# Editing a nanobody against a Paenibacillus PilZ domain-containing protein

The target is a PilZ domain-containing protein from Paenibacillus.

Target sequence: MLQERQHQITVSIRVMKIGELNIHGKSHSVTPLELLPSGLVFLCPWEIPIHTNVILGYEIDDNVDHILLSGRIESRGLFYGRQLYHTEFYTDGDKKTRIVGMLNRMMFGHNDSNKISLYN

Starting nanobody, numbered sequentially rather than by an antibody scheme: QLQLVESGGGLVQAGGSMRLSCAASGTGPPYYWGWHRQAPGKQRELVALISIDRTFYDDSVKGRFTISRDNTKNTVYLQMNSLKVEDTAVYYCAAALGINIGGAYWGQGTQVTVSS

The predicted pose of the binder on its target:
């Protein structure tokens, strides 16, 4: 098994609730465009209703940490013909810190032994 | 490839203000900009992060520091107000082309020293 330090961030979503209806939706990988401790922007091939209160569950993983959280959809738009969703997380201080950790690992994840001398 | 150059550091009195700048040259505009700092004997820590339209701040600087970007100049700024001695550190700008795209590029750092 190759021991590589990959700090790529993967995101899967599932629908948990539509209005008052609890859903046991299937998990689906999506393309994250933006991750912050406050929320996520992602591309998804299918249309999720936005006029109804929809709660999504998220699995966010970078091979070091695995974070489960939920949130609501703020808005939907188009990005080169694909559905683009802006979402807010329901989160606490621990999960915010862990998301910051993921972002730090993504930013530091290349060639840790060379980080001082490689800025050109 | 991106090359980042920080400027604007120096000596400032506690309670004062300072603005850091970081300009990028090379390929492609960054999607994320960040400012990190490293105090003597401590690990480098994220101070502020900006995407296209969202920002994040460490709790220790929230309300005092403002990150902003000027895409026409390919430049990120850190406005630092109400500076404290604890803010003394080398400040590094960082940039990433996107989530999972090539990792981060780093500047060489600029010293900020806050005197009482």
């Amino acid at each position: 098994m190759l021991q590589e330090r990959q700090h790529q961030i993967t995101v899967s979503i599932r629908v948990m609730k539509i209005g008052e209806l609890n859903i046991h939706g299937k998990s689906h990988s999506v393309t994250p465009l933006e991750l912050l401790p406050s929320g996520l922007v992602f591309l998804c091939p299918w249309e999720i209703p936005i006029h109804t209160n929809v709660i999504l569950g998220y699995e966010i993983d970078d091979n070091v940490d695995h974070i489960l959280l939920s949130g609501r959809i703020e808005s939907r738009g188009l990005f080169y013909g694909r559905q683009l969703y802006h979402t807010e997380f329901y989160t606490d201080g621990d999960k915010k810190t862990r998301i910051v950790g993921m972002l730090n690992r993504m930013m530091f994840g290349h060639n840790d032994s060379n980080k001082i001398s490689l800025y050109n | 490839q991106l090359q980042l150059v920080e400027s604007g550091g120096g000596l400032v009195q506690a309670g004062g203000s300072m603005r850091l700048s970081c300009a990028a040259s090379g390929t492609g505009p960054p999607y994320y900009w960040g400012w990190h700092r490293q105090a003597p004997g401590k690990q480098r820590e994220l101070v502020a992060l900006i995407s296209i339209d969202r920002t994040f701040y460490d709790d220790s600087v929230k309300g005092r520091f403002t990150i902003s970007r000027d895409n026409t100049k390919n430049t990120v700024y850190l406005q630092m107000n109400s500076l404290k001695v604890e803010d003394t550190a080398v400040y590094y700008c960082a940039a990433a082309l996107g989530i999972n795209i090539g990792g981060a590029y780093w500047g060489q750092g600029t010293q900020v020293t806050v005197s009482s």

All structures and changes in binding described here are computed predictions, not measurements.

## Y31F/S51T

Y31F/S51T leaves predicted affinity about the same, so the starting design remains the reference, the best design so far. In the binder's CDR1, Y31 rests against target L33 and E34 and hydrogen bonds to the latter. Phenylalanine keeps the packing but lacks the hydroxyl for that bond. In CDR2, threonine retains a hydroxyl and, like S51, bonds to target E34. The bond from position 31 therefore seems dispensable.

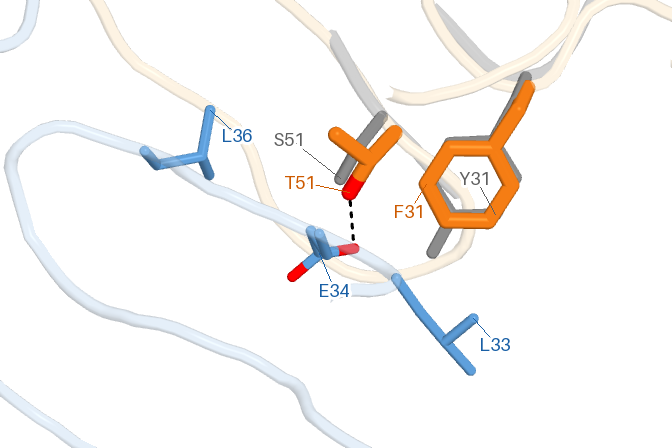
Y31F/S51T near target L33, E34 and L36, with old side chains in gray, new ones in orange and target residues in blue. Dashes in these pictures mark polar contacts in a single prediction; a bond that most other predictions lack is treated as absent in the text.

## Y31V/D53V

Y31V/D53V is predicted to improve binding, and this mutant becomes the reference. The binder's smaller V31 still meets target E34 but no longer L33. In CDR2, D53 has no lasting contact, whereas the backbones of V53 and its neighbor I52 both hydrogen bond to target E34. Binder Y32 also gains packing against target L36 and M107, although some packing is lost elsewhere. Removing a negative charge may let CDR2 settle beside the glutamate, but the effects of the two edits cannot be separated.

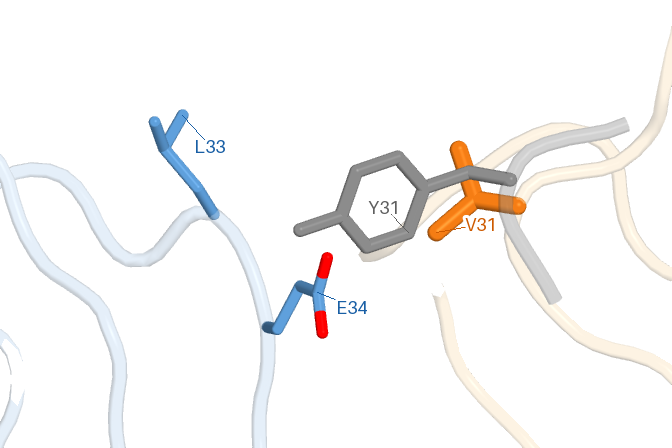
Y31V beside target L33 and E34.

## A96W/I99L

With A96W/I99L, predicted affinity decreases sharply, and neither edit is kept. In the reference's CDR3, A96 lies against target M107, and I99 against target P32, L33 and M106. The mutant cannot be placed reliably on the target, so any explanation is an inference. Tryptophan may overfill a space suited to alanine, while leucine branches differently from isoleucine and may fit the nonpolar patch less well.

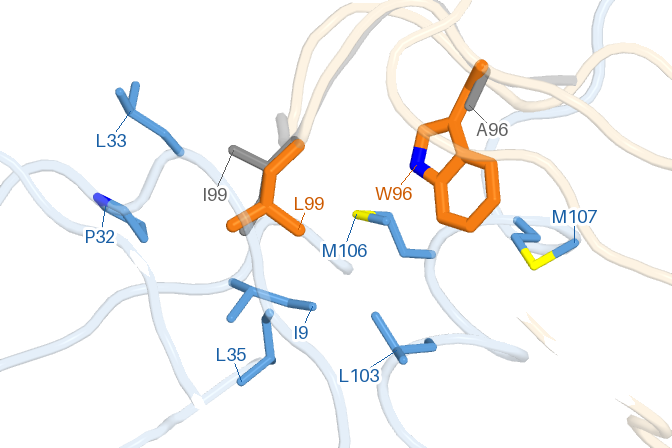
A96W/I99L among target I9, P32, L33, L35, L103, M106 and M107.

## T55F/A104F

T55F/A104F is predicted to impair binding, and the reference stands. Binder T55, in CDR2, only grazes target L36. A104, in CDR3, sits against target M107 and F108 and shares a backbone hydrogen bond with that methionine. Such a close approach of two backbones may leave little room for a phenyl ring. The mutant has no dependable modelled arrangement, however, and either edit could be responsible.

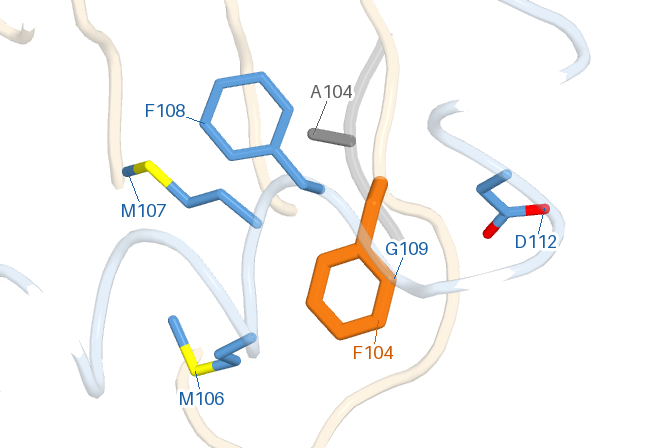
A104F near target M106, M107, F108, G109 and D112.

## T55E/N100D

Predicted affinity decreases greatly for T55E/N100D, which is set aside. In the reference, N100 of CDR3 contacts target Q8 and I9 and hydrogen bonds to the I9 backbone. Aspartate has a similar shape, but its side chain cannot donate a hydrogen bond. Binder E55 adds another negative charge, at a position beside nonpolar target L36. Both changes could be costly, though no trustworthy pose is available to show how.

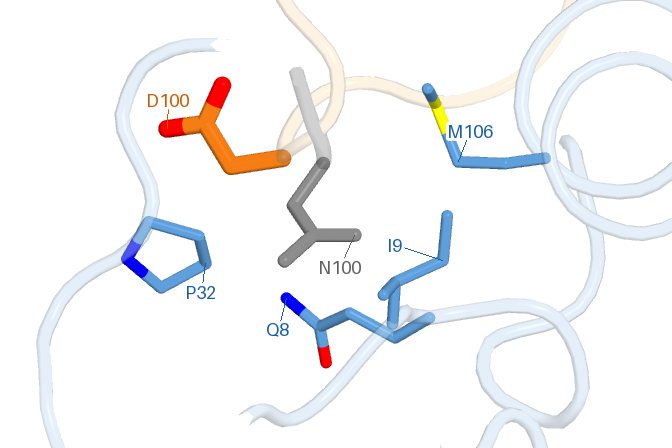
N100D laid onto the reference pose, with target Q8, I9, P32 and M106.

## W33M/N100K

W33M/N100K is predicted to improve binding substantially, and both edits pass into the new reference. Binder position 33, in CDR1, makes no persistent target contact with either side chain. Binder K100 gives up the asparagine's contacts for a bond from its own backbone to target Q8. In the framework, H36 gains a hydrogen bond to target N104 and packing with M107, and R44 meets target F108, while a few loop contacts disappear. These exchanges do not clearly explain so large a gain. Methionine may act indirectly, by changing how the nanobody supports its loops.

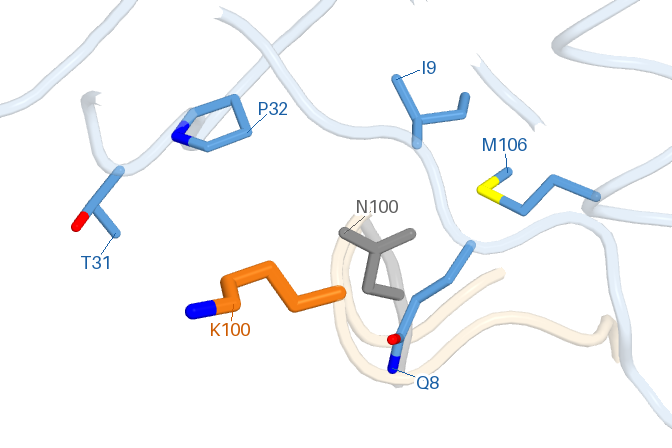
N100K near target Q8, I9, T31, P32 and M106.

## Y32F/R54T

For Y32F/R54T, predicted affinity decreases, leaving the reference unchanged. Binder Y32 hydrogen bonds to the backbone of target L35 and lies against L36 and M106. Binder R54 rests on target G39, forms a salt bridge with E74 and bonds to the T87 backbone. The mutant docks differently, with F32 touching target E34 and T54 hydrogen bonding to it. Losing both the tyrosine hydroxyl and the long, positive arginine probably removes anchors for the original orientation.

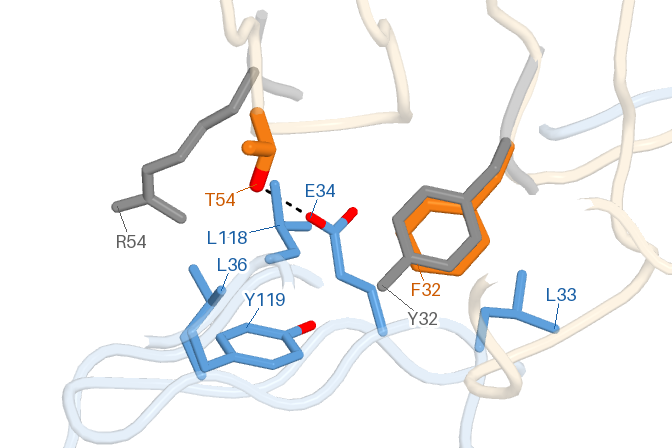
Y32F/R54T with the old binder laid onto the new pose, near target L33, E34, L36, L118 and Y119.

## I52L/F56I

I52L/F56I is predicted to impair binding severely and is not carried forward. In the reference's CDR2, I52 bonds through its backbone to target E34, and F56 lies across target P37, K96 and V100. Isoleucine probably cannot cover that surface as a flat ring does, and leucine at 52 may alter the loop's shape. Without a reliable pose for the mutant, both ideas remain tentative.

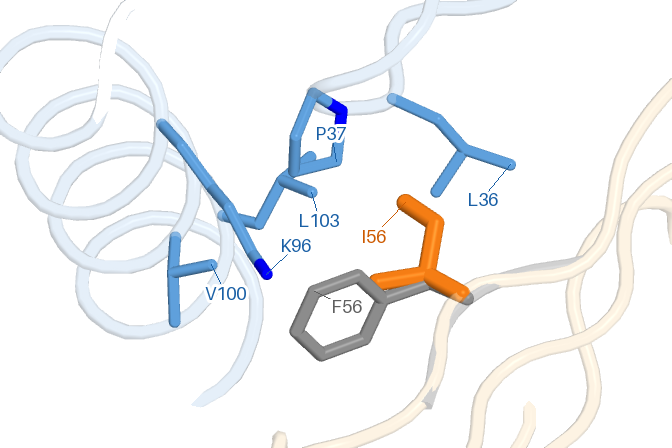
F56I laid onto the reference pose, with target L36, P37, K96, V100 and L103.

## V53G/K100N

V53G/K100N brings a large decrease in predicted affinity, so the reference holds. Binder V53 nestles against target E34, V41 and H86, whereas glycine only brushes E34. Binder N100 recovers its contacts with target Q8 and I9, but the pose shifts, and framework packing from H36 and R44 onto target M107 and F108 is lost. A plausible cause is that glycine both empties the valine's space and loosens CDR2, although this pair does not isolate it.

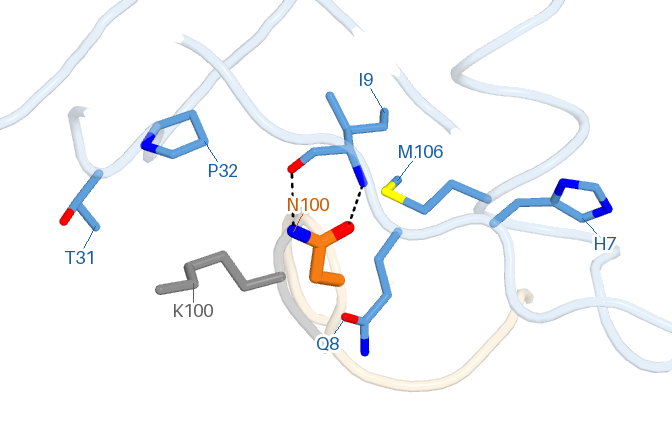
K100N near target H7, Q8, I9, T31, P32 and M106.

## L49K/I52V

L49K/I52V is predicted to impair binding greatly, and both edits are dropped. Binder L49, in CDR2, lies against the hydrophobic target residues L36 and M107. In the mutant's shifted pose, K49 only skims target S117 through N120. Binder V52 meets target V41, F79 and L84 instead of bonding to E34, and binder Y32 loses its bond to target L35. The cost of burying a charge on a nonpolar patch may drive this rearrangement.

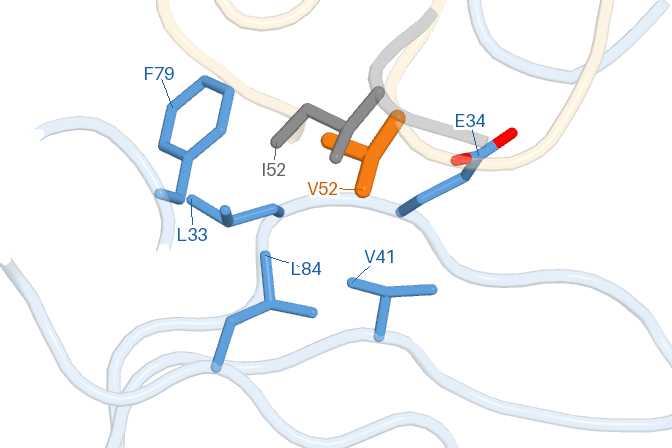
I52V with the old binder laid onto the new pose, near target L33, E34, V41, F79 and L84.

## K100N/I101S

Predicted affinity increases with K100N/I101S, making this mutant the reference. In CDR3, N100 packs against target Q8 and again bonds to the I9 backbone. Binder I101 has no lasting contact, and serine only lightly touches target Q6. A backbone bond between binder G103 and target M106 is lost. The asparagine's bond may help, as may a small polar residue where isoleucine finds no partner. Since K100N is tolerated here, V53G is the likelier cause of the predicted loss in V53G/K100N.

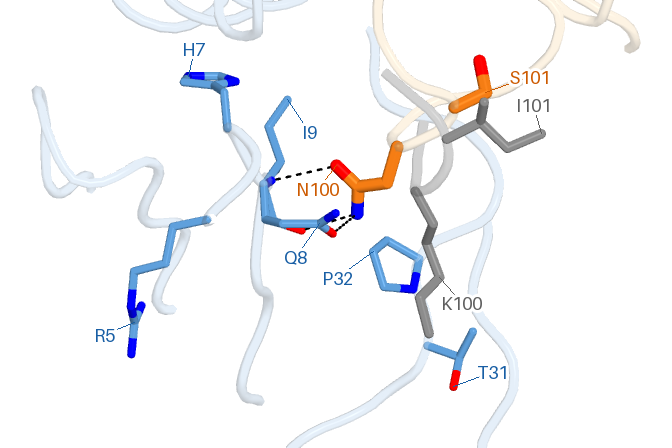
K100N/I101S near target R5, H7, Q8, I9, T31 and P32.

## L49T/G103A

With L49T/G103A, predicted affinity decreases steeply, and the reference is retained. Binder L49 contacts target L36 and M107, while G103 in CDR3 grazes target M106 and M107. The mutant adopts another pose, in which neither new residue holds a contact. Together with L49K/I52V, this suggests that the patch favors leucine's nonpolar bulk. Alanine could also restrict a loop conformation that glycine permits.

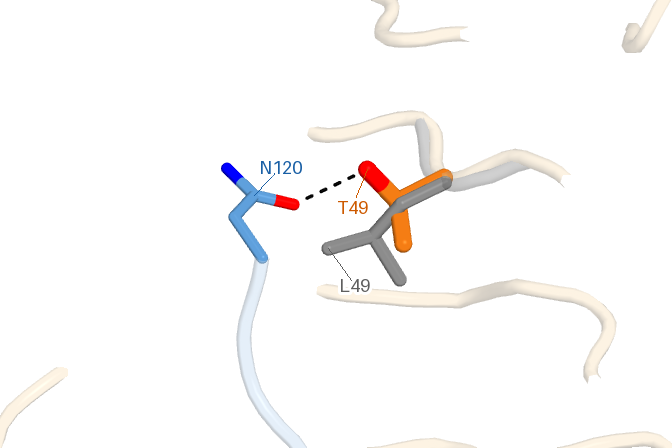
L49T with the old binder laid onto the new pose, near target N120.

## R54S/N100G

R54S/N100G is predicted to impair binding strongly and is discarded. Binder R54 and N100 reach separate parts of the target, the first bonding to E74 and T87 and the second to I9. In the mutant's different orientation, S54 scarcely reaches target E34, and G100 has no stable partner. Shortening both side chains probably releases polar anchors in CDR2 and CDR3 at once.

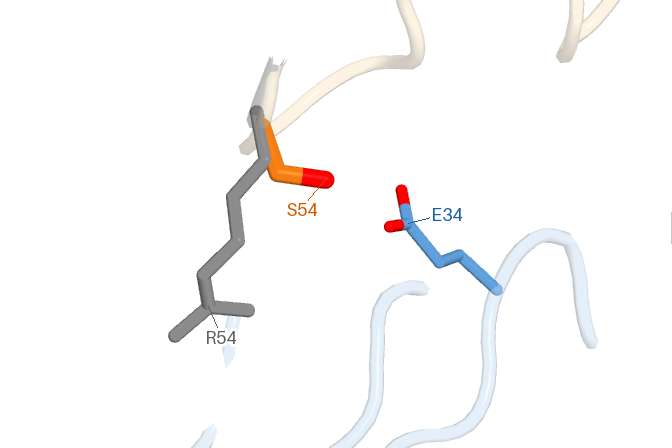
R54S with the old binder laid onto the new pose, near target E34.

## V31I/N100S

Predicted affinity decreases for V31I/N100S, so the reference stays. Binder I31 packs against target E34 as valine does. Binder S100 makes only glancing contact with target H7 and I9, losing the Q8 packing and the I9 backbone bond. Although binder A96 gains contact with target M106, the contacts point to serine's shorter reach as the more likely liability.

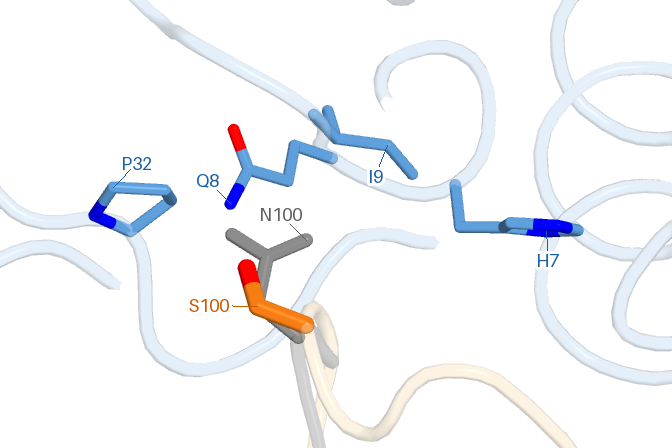
N100S beside target H7, Q8, I9 and P32.

## Y32E/R54Y

Y32E/R54Y is predicted to impair binding by a wide margin, and neither edit is adopted. The pose changes: binder E32 sits near target E34, where like charges should repel, and the tyrosine's contacts with target L35, L36 and M106 are gone. Binder Y54 rests against target Y119 and, being neutral, cannot replace the salt bridge to target E74. Both edits make the binder less positive, which probably suits this acidic region poorly.

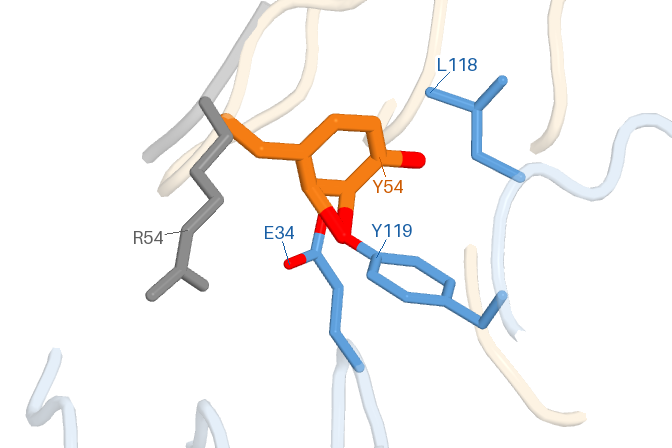
R54Y with the old binder laid onto the new pose, near target E34, L118 and Y119.

## Y32L/N100R

For Y32L/N100R, predicted affinity decreases sharply, and the reference remains. No convincing placement emerges for this mutant. Leucine lacks the ring and hydroxyl with which binder Y32 engages target L35, L36 and M106. Arginine may fit poorly beside target Q8 and I9, but the earlier tolerance of lysine at binder position 100 casts more suspicion on Y32L.

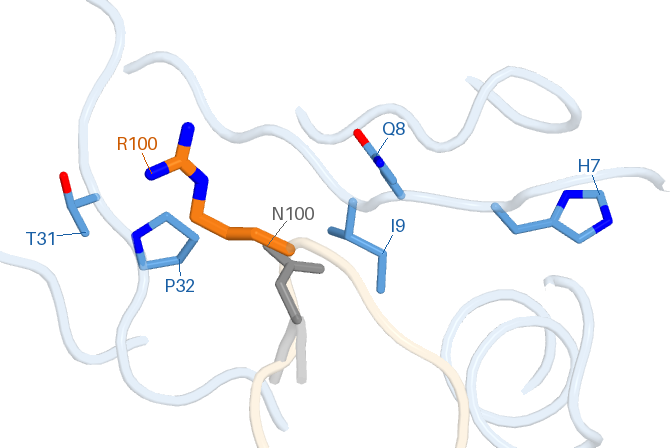
N100R near target H7, Q8, I9, T31 and P32.

## Y31V/W33M/D53V/I101S

The best design overall is the reference established by K100N/I101S. It differs from the start by Y31V/W33M/D53V/I101S, with position 100 back at asparagine. Its predicted affinity is much higher than that of the start, and its interface is modelled with confidence.

Final sequence: QLQLVESGGGLVQAGGSMRLSCAASGTGPPVYMGWHRQAPGKQRELVALISIVRTFYDDSVKGRFTISRDNTKNTVYLQMNSLKVEDTAVYYCAAALGINSGGAYWGQGTQVTVSS

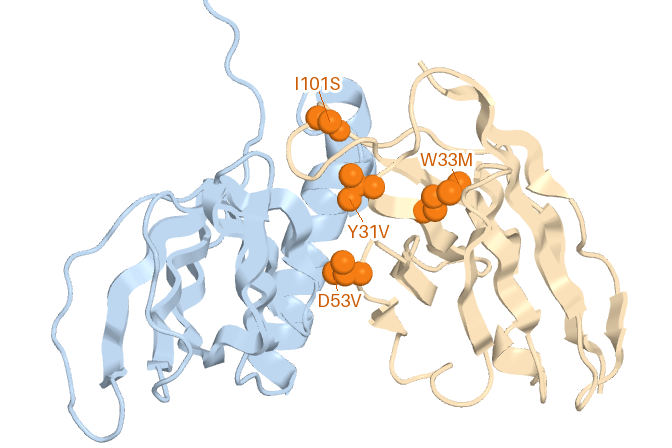
The whole final complex, with the target in pale blue, the binder in pale orange and side chains that differ from the start as orange spheres.

## What the predictions favor

The predictions favor a binder that surrounds the target strand containing E34. Binder S51 and the I52 backbone hydrogen bond to this glutamate, with valines at 31 and 53 packed against it. Tyrosine at binder position 32 supplies both a ring and a hydroxyl for target L35 and L36, and arginine at 54 has the length and charge to reach target E74.

Nonpolar binder residues carry much of the remaining interface: L49 against target L36 and M107, aromatic F56 against target P37 and V100, and I99 against the patch around target P32 and M106. The binder's small A104 and framework H36, R44 and W106 together cover target M107 and F108. Near target Q8 and I9, the favored binder pair is N100 with S101, though lysine at 100 is tolerated. Binder M33 accompanies a large predicted gain without a steady contact of its own.

The predictions disfavor negative charge near target E34, polar or charged replacements for binder L49, and added bulk at binder positions 96 and 104. They also disfavor replacing binder Y32, R54 or F56, or trimming V53 or N100. Because every mutant pairs two edits, these preferences for individual positions remain inferences.